The target is a helix-turn-helix domain-containing protein from Bradyrhizobium, possibly just one domain of it. The site spans helical surfaces, their adjoining loops and a stretch near the C-terminus. The binder is a nanobody, numbered sequentially along its chain.

Target sequence: MMRRANEIDGIIGANLRFYRLMREMTQEQLGLAVGLSFQQIQKYEKALNRVAVSTLLDISKALDIPMVLFWTERQSAQSVTLEGREAQLPDAF

Starting nanobody: QVQLVESGGGLVQAGGSLRLSCAASGSISRYYSMGWYRQAPGKQRELVATIGSNGVIQYADSVKGRFTISRDNAKNTVYLQMNSLKPEDTAVYYCRHQQIVGPLIYSYWGQGTQVTVSS

Co-folded model of the target and the binder:
């Protein structure tokens, strides 16, 4: 199924925020790690600016996640339940 | 599955030090974060410190400069050195291992270790 470019930017921005919060990082801390201002990180999270692939790679290394997760649609918090123990997601959801 | 073994809690006077350890075993992903959260009676569990598989460290503001997290990769063990302890640090400290496998996030919690700081 074809996706519009702004839809994908929205998914990437939402996932950027989710994984940043999962790693307990502020926008400023992430920005410092990748050479960007917190304002630029905020714009990426809100999908106000498109994120270059090279920037996503840098962010994925800083967050220590597979880069493909930025454009993979996330399951709801209730669907991320560990076998025998409940998963705890960042409160920012 | 990942199993966690915690040790090192106890009773100490204010200004003292304690060292917590947490050893992880089982199927450990390349992508993980380990560390401690703490919960005092009547309060929500809060972040203390984490260290990621890439070496990135985070601290809660309330412990910066007093606590140090470190990792021994050969033993899959993280350590929390707690110095200059205050009565406000009294809580049950839980080791957490969080890892990513494919698109899924798994969290594993230790049994908890009581830390009590007397004034």
């Amino acid at each position: 199924m074809m996706r519009r470019a702004n839809e994908i930017d929205g998914i990437i921005g939402a996932n950027l925020r989710f994984y940043r919060l999962m790693r307990e990082m502020t926008q400023e801390q992430l920005g410092l790690a990748v050479g960007l201002s917190f304002q630029q990180i905020q714009k990426y999270e809100k999908a106000l600016n498109r994120v270059a692939v090279s920037t996503l790679l840098d962010i994925s290394k800083a967050l220590d996640i597979p880069m493909v997760l930025f454009w993979t649609e996330r399951q709801s918090a209730q669907s991320v339940t560990l076998e025998g123990r409940e998963a705890q997601l960042p409160d920012a959801f | 599955q990942v199993q966690l073994v915690e040790s090192g809690g106890g009773l100490v006077q204010a200004g003292g030090s304690l060292r917590l350890s947490c050893a992880a075993s089982g199927s450990i992903s390349r992508y993980y974060s380990m560390g401690w959260y703490r919960q005092a009676p009547g309060k929500q569990r809060e972040l203390v410190a984490t260290i990621g598989s890439n070496g990135v460290i985070q601290y809660a503001d309330s412990v910066k400069g007093r606590f140090t997290i470190s990792r021994d990769n050969a033993k899959n063990t993280v350590y929390l050195q707690m110095n200059s302890l205050k009565p406000e640090d009294t809580a049950v400290y839980y080791c957490r291992h969080q890892q990513i496998v494919g698109p899924l996030i798994y969290s594993y919690w230790g049994q908890g270790t009581q830390v009590t700081v007397s004034s």

All structures and outcomes here are model predictions, untested by experiment. Initially, the binder's CDR1 and CDR2 meet the target around Asp64, its framework meets Glu24, and its CDR3 covers Phe18, Met22, Ile65, Leu69 and Leu82. Edits are always to the binder, and the parent sequence is the best design so far.

Problem: CDR3 Tyr106 rests on target Leu82. Should we expect Y106F to boost binding?

Solution: No, expect no change. Phe106 only grazes target Val80 and Glu83, suggesting that neither the hydroxyl nor this Leu82 contact matters much. The parent sequence stays.

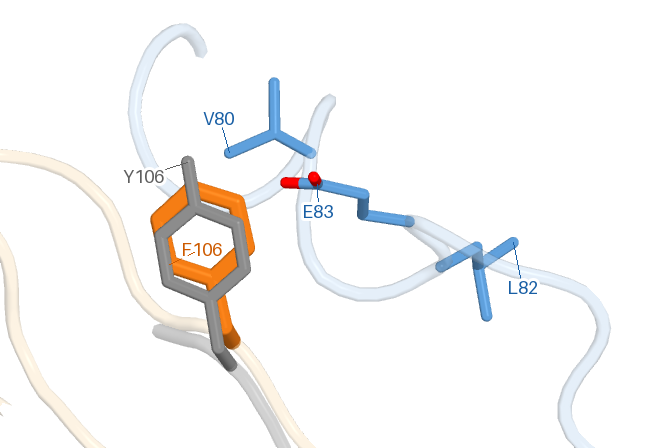
Y106F near target Val80, Leu82 and Glu83, with the old side chain gray, the new one orange and target residues blue. Dashes in these pictures mark polar contacts in a single prediction; the text follows the consensus of the predictions, so the two can differ.

Problem: CDR3 Pro103 brushes target Leu69. Does P103I damage predicted binding?

Solution: It doesn't; predicted binding improves, and the edit is kept. Ile103 settles against target Leu69 and Thr72. Binder Ser107 and Trp109 gain backbone hydrogen bonds to target Val80 and Leu82, while Tyr108 replaces Tyr106 against Leu82. Added nonpolar contact and a backbone freed from proline may both help.

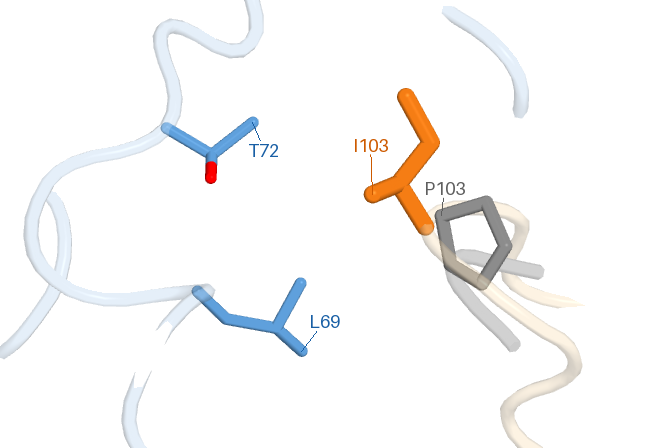
P103I beside target Leu69 and Thr72.

Problem: CDR2 Gln58 hydrogen-bonds to target Gln29, and CDR3 Ser107 pairs backbones with Val80 and Leu82. Is the Q58R, S107T mutant predicted to bind less or more avidly?

Solution: About equally, so the parent sequence stands. Arg58 trades the hydrogen bond for contact with target Met25 and Gln29. Thr107 adds contact with Thr81 and retains the pairing, which uses main-chain atoms.

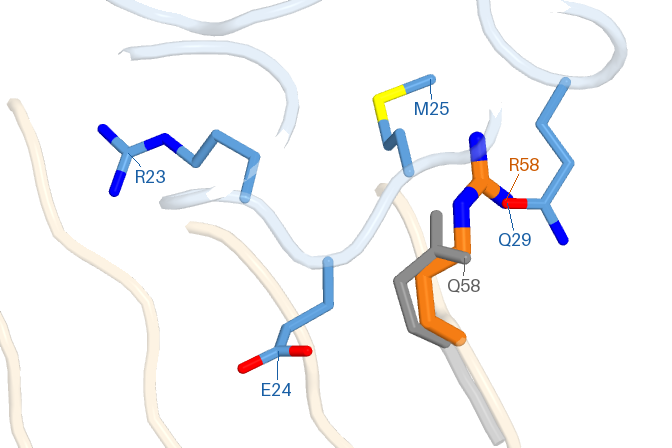
Q58R with target Arg23, Glu24, Met25 and Gln29.

Problem: CDR1 Tyr31 covers target Asp64, Ile65 and Pro66, and Tyr32 skims Arg23 and Asp64. In CDR3, Arg96 grazes target Glu24 and Leu104 leans on Gln78. Is Y31D, Y32R, R96K, L104F predicted to be the better binder?

Solution: No, predicted far worse, with no reliable placement on the target. Swapping a ring for a carboxylate beside acidic Asp64 is a plausible cause, though no edit is isolated.

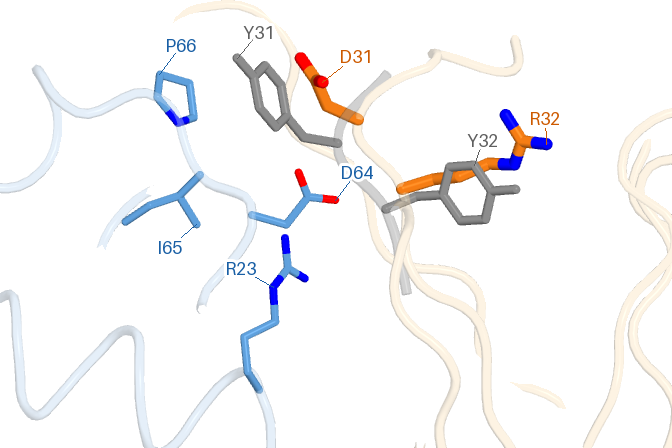
Y31D and Y32R laid onto the earlier pose, near target Arg23, Asp64, Ile65 and Pro66.

Problem: Tyr31 lies over target Asp64 to Pro66, while CDR2 Gly52 makes no lasting contact. Should we expect Y31H with G52N to boost binding?

Solution: Yes, a boost is likely, and both edits carry forward. His31 keeps the ring contacts and hydrogen-bonds to target Asp64. Asn52 touches Asp64 and bonds to the backbone of Lys61 and Ala62, where a helix end offers carbonyls suited to an amide. The pose shifts: the binder's Tyr32 and Ser53 backbones now bond to Asp64, while Asn54 releases it. Either edit could be responsible.

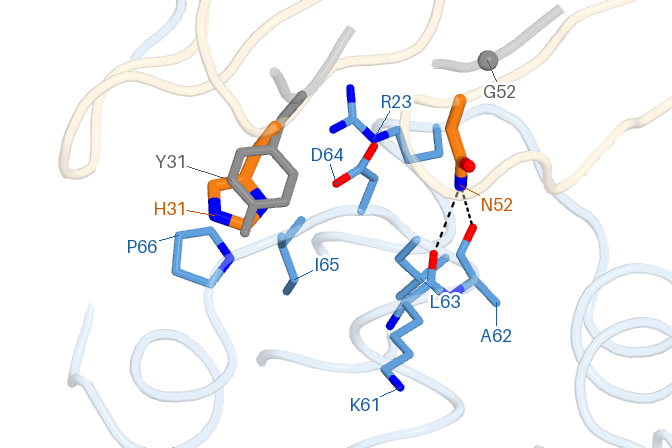
Y31H and G52N beside target Arg23 and Lys61 through Pro66.

Problem: Tyr32 bonds through its backbone to target Asp64, CDR2 Val56 sits against Ala62, Arg96 forms a salt bridge with Glu24, and Leu104 is free. Do Y32R, V56F, R96Y and L104T damage predicted binding?

Solution: They do; predicted binding suffers badly. In a shifted pose, Phe56 moves to target Met25 and Thr104 reaches Gln78, but the salt bridge, position 32's backbone bond and Asn52's bond to Lys61 vanish. Those polar losses probably outweigh the gains.

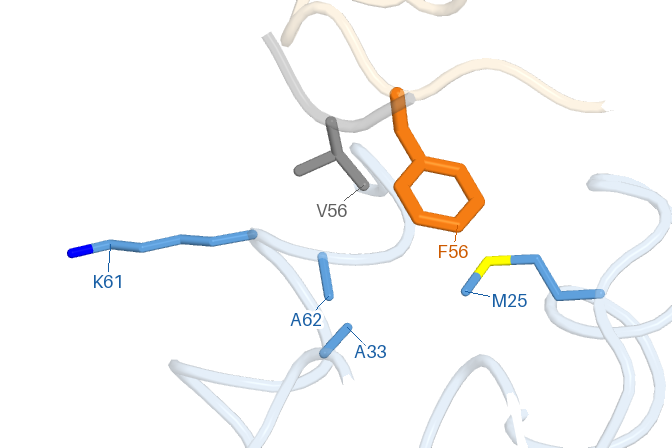
V56F among target Met25, Ala33, Lys61 and Ala62.

Problem: His31 bonds to target Asp64 and covers Ile65 and Pro66, while CDR3 Tyr108 now only brushes Leu82 and Gln88. Is H31F, Y108H predicted to bind less or more avidly?

Solution: About equally, and neither edit is kept. Phe31 retains the packing without the hydrogen bond, His108 meets target Gly84, and binder Asn54 gains a bond to Asp64. A ring at 31 may matter more than its polarity.

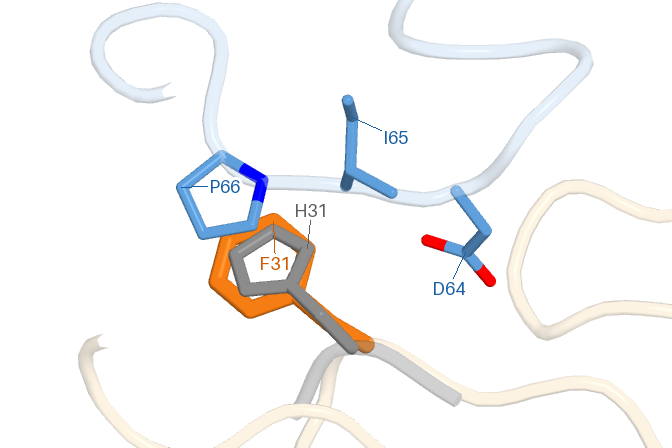
H31F against target Asp64, Ile65 and Pro66.

Problem: Tyr32 holds target Asp64 through its backbone. Is the Y32W mutant predicted to be the better binder?

Solution: No, predicted worse. Trp32 keeps that bond, but binder Ile100 loses contact with target Tyr19. The larger ring may disturb neighboring CDR3, though the contacts don't establish this.

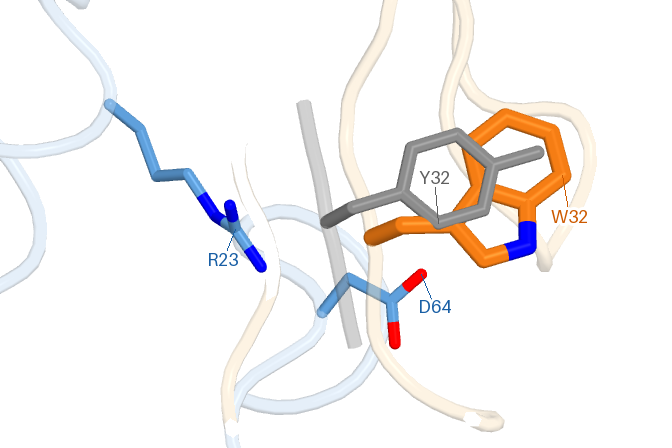
Y32W near target Arg23 and Asp64.

Problem: Tyr32 has its backbone bond to target Asp64, and Gln58 lies along Met25 and Gln29. Should we expect Y32W with Q58N to boost binding?

Solution: No, expect a decline. Both positions keep their contacts, and Ile100 again leaves target Tyr19. Target Glu24 exchanges its hydrogen bond with framework Tyr37 for a salt bridge with Arg45. Shortening the amide at 58 apparently fails to offset Y32W.

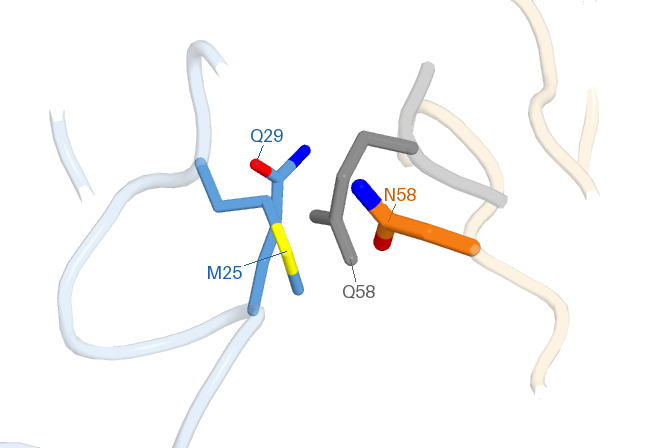
Q58N beside target Met25 and Gln29.

Problem: CDR2 Asn54 touches target Lys61 and bonds to its backbone. Tyr59 grazes target Gln29, Ile103 now just skims Leu69 and Gln78, and Ser107 brushes Val80 to Leu82. Do N54G, Y59N, I103L and S107T damage predicted binding?

Solution: They do, severely, and no dependable complex is modelled. S107T was tolerated earlier, so suspicion falls on the others, especially removal of the amide that holds Lys61.

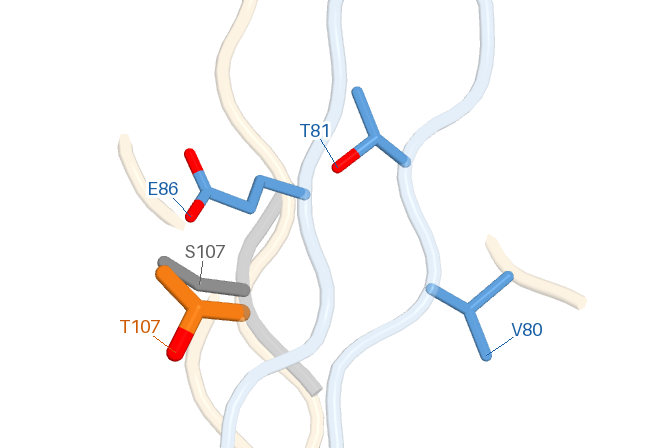
S107T near target Val80, Thr81 and Glu86.

Problem: In CDR1, Arg30 grazes target Asp64, Tyr32 bonds to it through the backbone, and Ser33 touches Arg23. Tyr106 brushes target Val80. Is R30S, Y32W, S33Q, Y106E predicted to bind less or more avidly?

Solution: More avidly, so this mutant becomes the parent sequence. Gln33 reaches far enough to add a hydrogen bond to the backbone of target Arg23. Ser30 and Glu106 remain peripheral, Trp32 keeps the backbone bond, and Ile100 again leaves target Tyr19. Y32W was unfavorable alone, so its companions seem to offset or alter its effect.

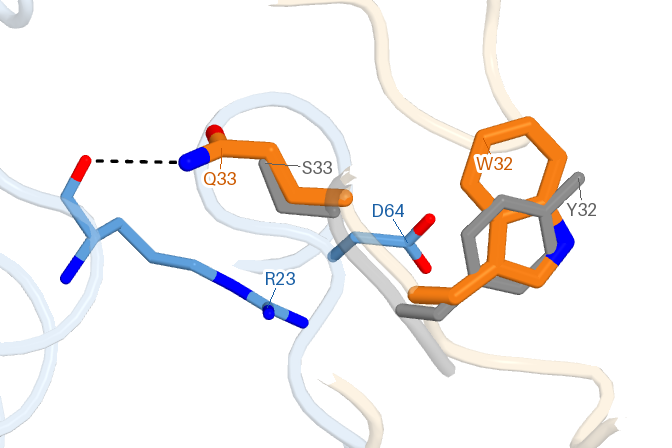
Y32W and S33Q beside target Arg23 and Asp64.

Problem: Gln33 lies against target Arg23 and bonds to its backbone. Is the Q33A mutant predicted to be the better binder?

Solution: No, predicted comparable, and Gln33 stays. The pose shifts, and Ala33 still touches Arg23 without the hydrogen bond. That bond therefore looks dispensable and is unlikely to explain the preceding gain alone.

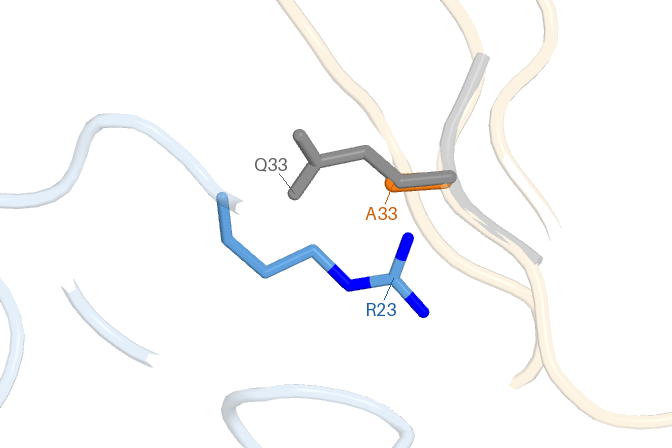
Q33A next to target Arg23.

Problem: His31 and CDR2 Ser53 bond to target Asp64, Asn52 to the Lys61 and Ala62 backbone, and Ser107 to the Leu82 backbone. Should we expect H31Y, N52V, S53N and S107V to boost binding?

Solution: No, expect a steep decline, with no trustworthy pose. Tyrosine at 31 was accommodated in earlier designs, whereas valine at 52 cannot supply the amide's hydrogen bonds. That makes N52V a suspect, although blame may be shared.

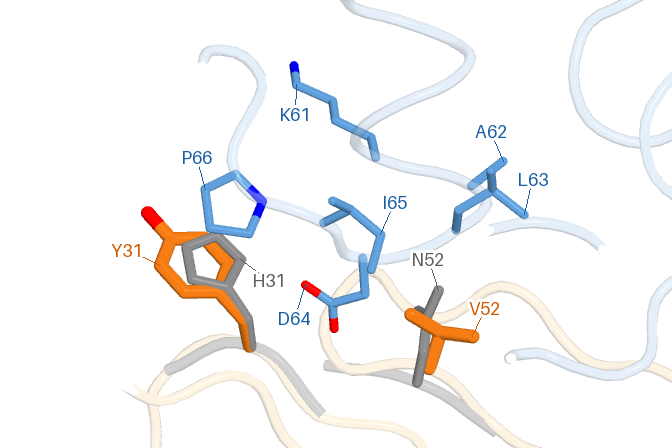
H31Y and N52V laid onto the earlier pose, beside target Lys61 through Pro66.

Problem: Asn52 holds the backbone of target Lys61 and Ala62. Tyr59 skims target Gln29, Glu106 skims Val80, and Leu104 is free. Do N52T, Y59E, L104I and E106Q damage predicted binding?

Solution: They do; predicted binding suffers greatly. Thr52 touches target Asp64 but loses the backbone bonds, perhaps being too short, and Trp32 loses its bond to Asp64. The other new side chains make little or no contact, but indirect effects remain possible.

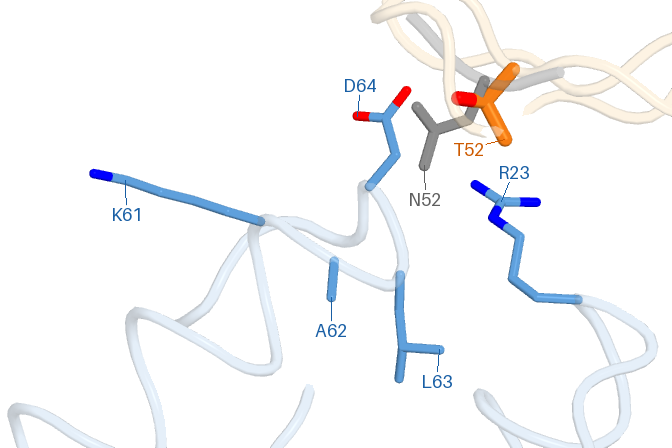
N52T with target Arg23 and Lys61 through Asp64.

Problem: Ser107 pairs backbones with target Leu82. Is the S107D mutant predicted to bind less or more avidly?

Solution: About equally, leaving the parent sequence unchanged. The pose shifts, Asp107 merely brushes target Arg85, and both the pairing and Tyr108's contact with Leu82 disappear. This edge of the interface seems adaptable.

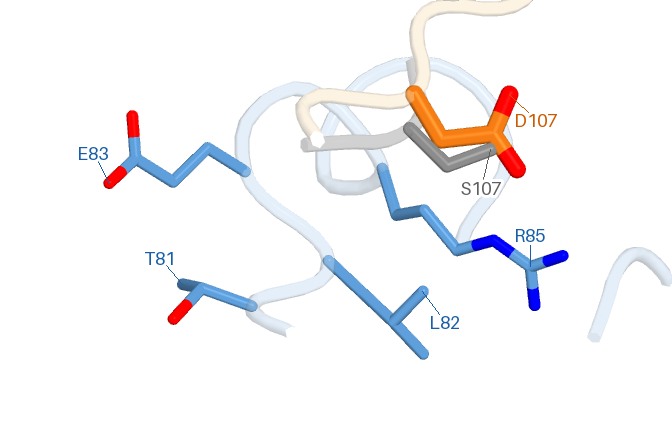
S107D near target Thr81, Leu82, Glu83 and Arg85.

Problem: Asn52 bonds to target Lys61 and Ala62, CDR3 Gly102 and Ile103 graze Leu69, and Ser107 pairs with Leu82. Is N52Q, G102R, I103R, S107N predicted to be the better binder?

Solution: No, predicted far worse. Gln52 keeps the Ala62 bond but loses Lys61 and leans on target Arg23, while Trp32 and Ser53 lose their backbone bonds to Asp64. Arg102 stays marginal, Arg103 lies against target Leu69 and Thr72, and Asn107 disengages. The longer amide may fit poorly, though it is not isolated.

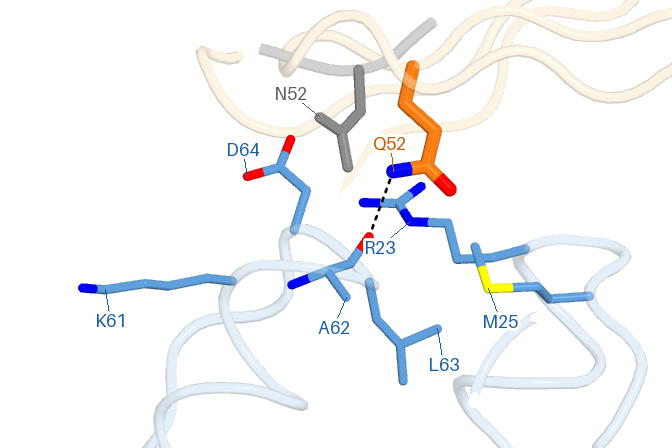
N52Q among target Arg23, Met25 and Lys61 through Asp64.

Problem: Asn52 sits against target Asp64 while bonding to Lys61 and Ala62, and Ser107 pairs with Leu82. Should we expect N52D with S107I to boost binding?

Solution: No, expect a large decline, with no convincing docked structure. Aspartate has asparagine's shape but cannot donate to carbonyls, and brings negative charge beside Asp64. Position 107 has tolerated other changes, making N52D the likelier cause.

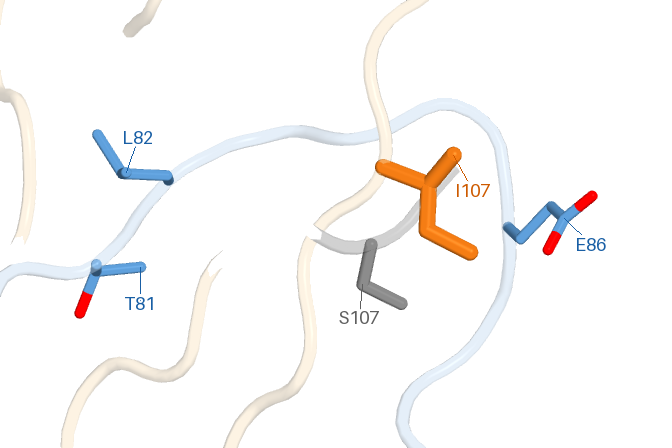
S107I near target Thr81, Leu82 and Glu86.

Problem: Gln58 lies along target Met25 and hydrogen-bonds to Gln29, which Tyr59 brushes. Do Q58P and Y59W damage predicted binding?

Solution: They do, heavily. Pro58 hardly reaches either residue, and Trp59 remains marginal. Arginine gave up the same hydrogen bond without apparent cost, so lost packing, a strand distorted by proline or the bulkier Trp59 are better explanations.

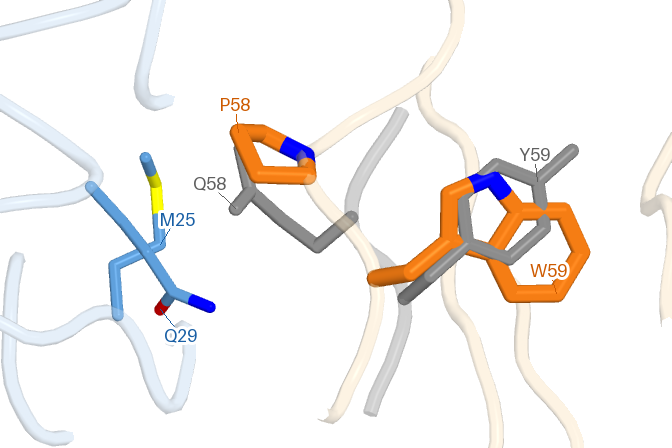
Q58P and Y59W beside target Met25 and Gln29.

Problem: His31 bonds to target Asp64 and rests on Pro66, while Tyr59 grazes Gln29. Is H31A, Y59K predicted to bind less or more avidly?

Solution: Far less avidly. Neither new residue holds the target, and the pose shifts. Trp32 moves from target Asp64 to Met22 and Arg23, and Asn52 loses Lys61. The missing ring probably unseats CDR1, but Y59K may contribute.

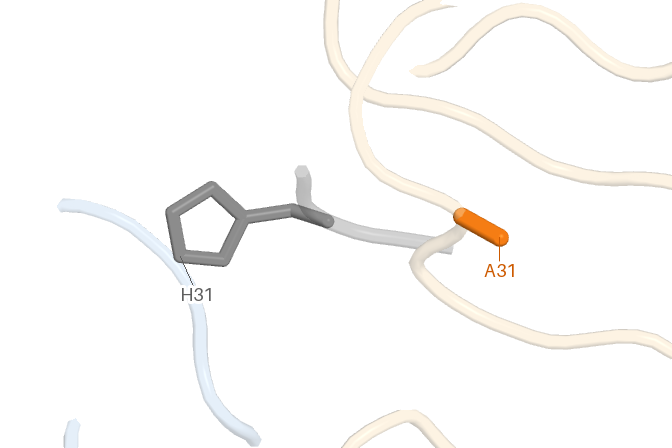
H31A with the old binder laid onto the new pose, where no target residue is close enough to draw.

The best design carries R30S, Y31H, Y32W, S33Q, G52N, P103I and Y106E. It is predicted to bind far better than the starting nanobody, with a confidently modelled interface.

Final nanobody: QVQLVESGGGLVQAGGSLRLSCAASGSISSHWQMGWYRQAPGKQRELVATINSNGVIQYADSVKGRFTISRDNAKNTVYLQMNSLKPEDTAVYYCRHQQIVGILIESYWGQGTQVTVSS

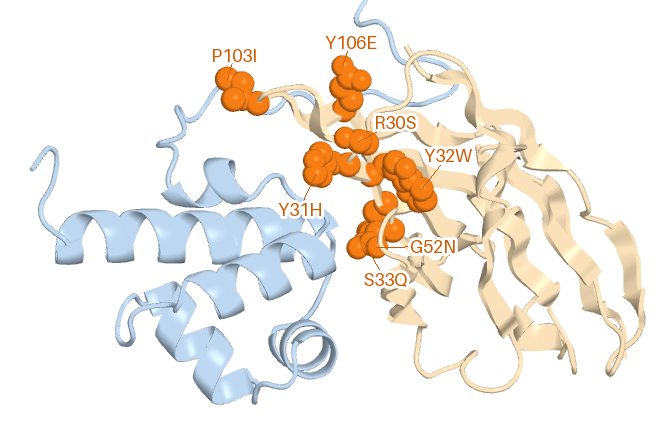
The final complex, with the target pale blue, the binder pale orange and side chains that differ from the start as orange spheres.

The predictions favor a polar grip on target Lys61 to Asp64: asparagines at binder positions 52 and 54 for the exposed backbone, Ser53 and the backbone of 32 for Asp64, and a ring at 31 over Asp64 and Pro66. Nearby, Arg96 and Tyr37 meet target Glu24, Gln98 bonds to Met22 and Arg23, and Gln58 lies along Met25 and Gln29. Nonpolar Ile100 and Ile105 cover the patch around target Phe18, Met22 and Ile65, and isoleucine is preferred to proline at 103. Several of these residues were never varied, so their roles rest on contacts alone.

Positions 33 and 106 to 108 look more permissive, and tryptophan at 32 depends on its context. The predictions argue against acidic side chains beside target Asp64, a small residue at 31, proline at 58, and replacing Asn52 or Tyr59, although each of those warnings comes from mutants with several edits.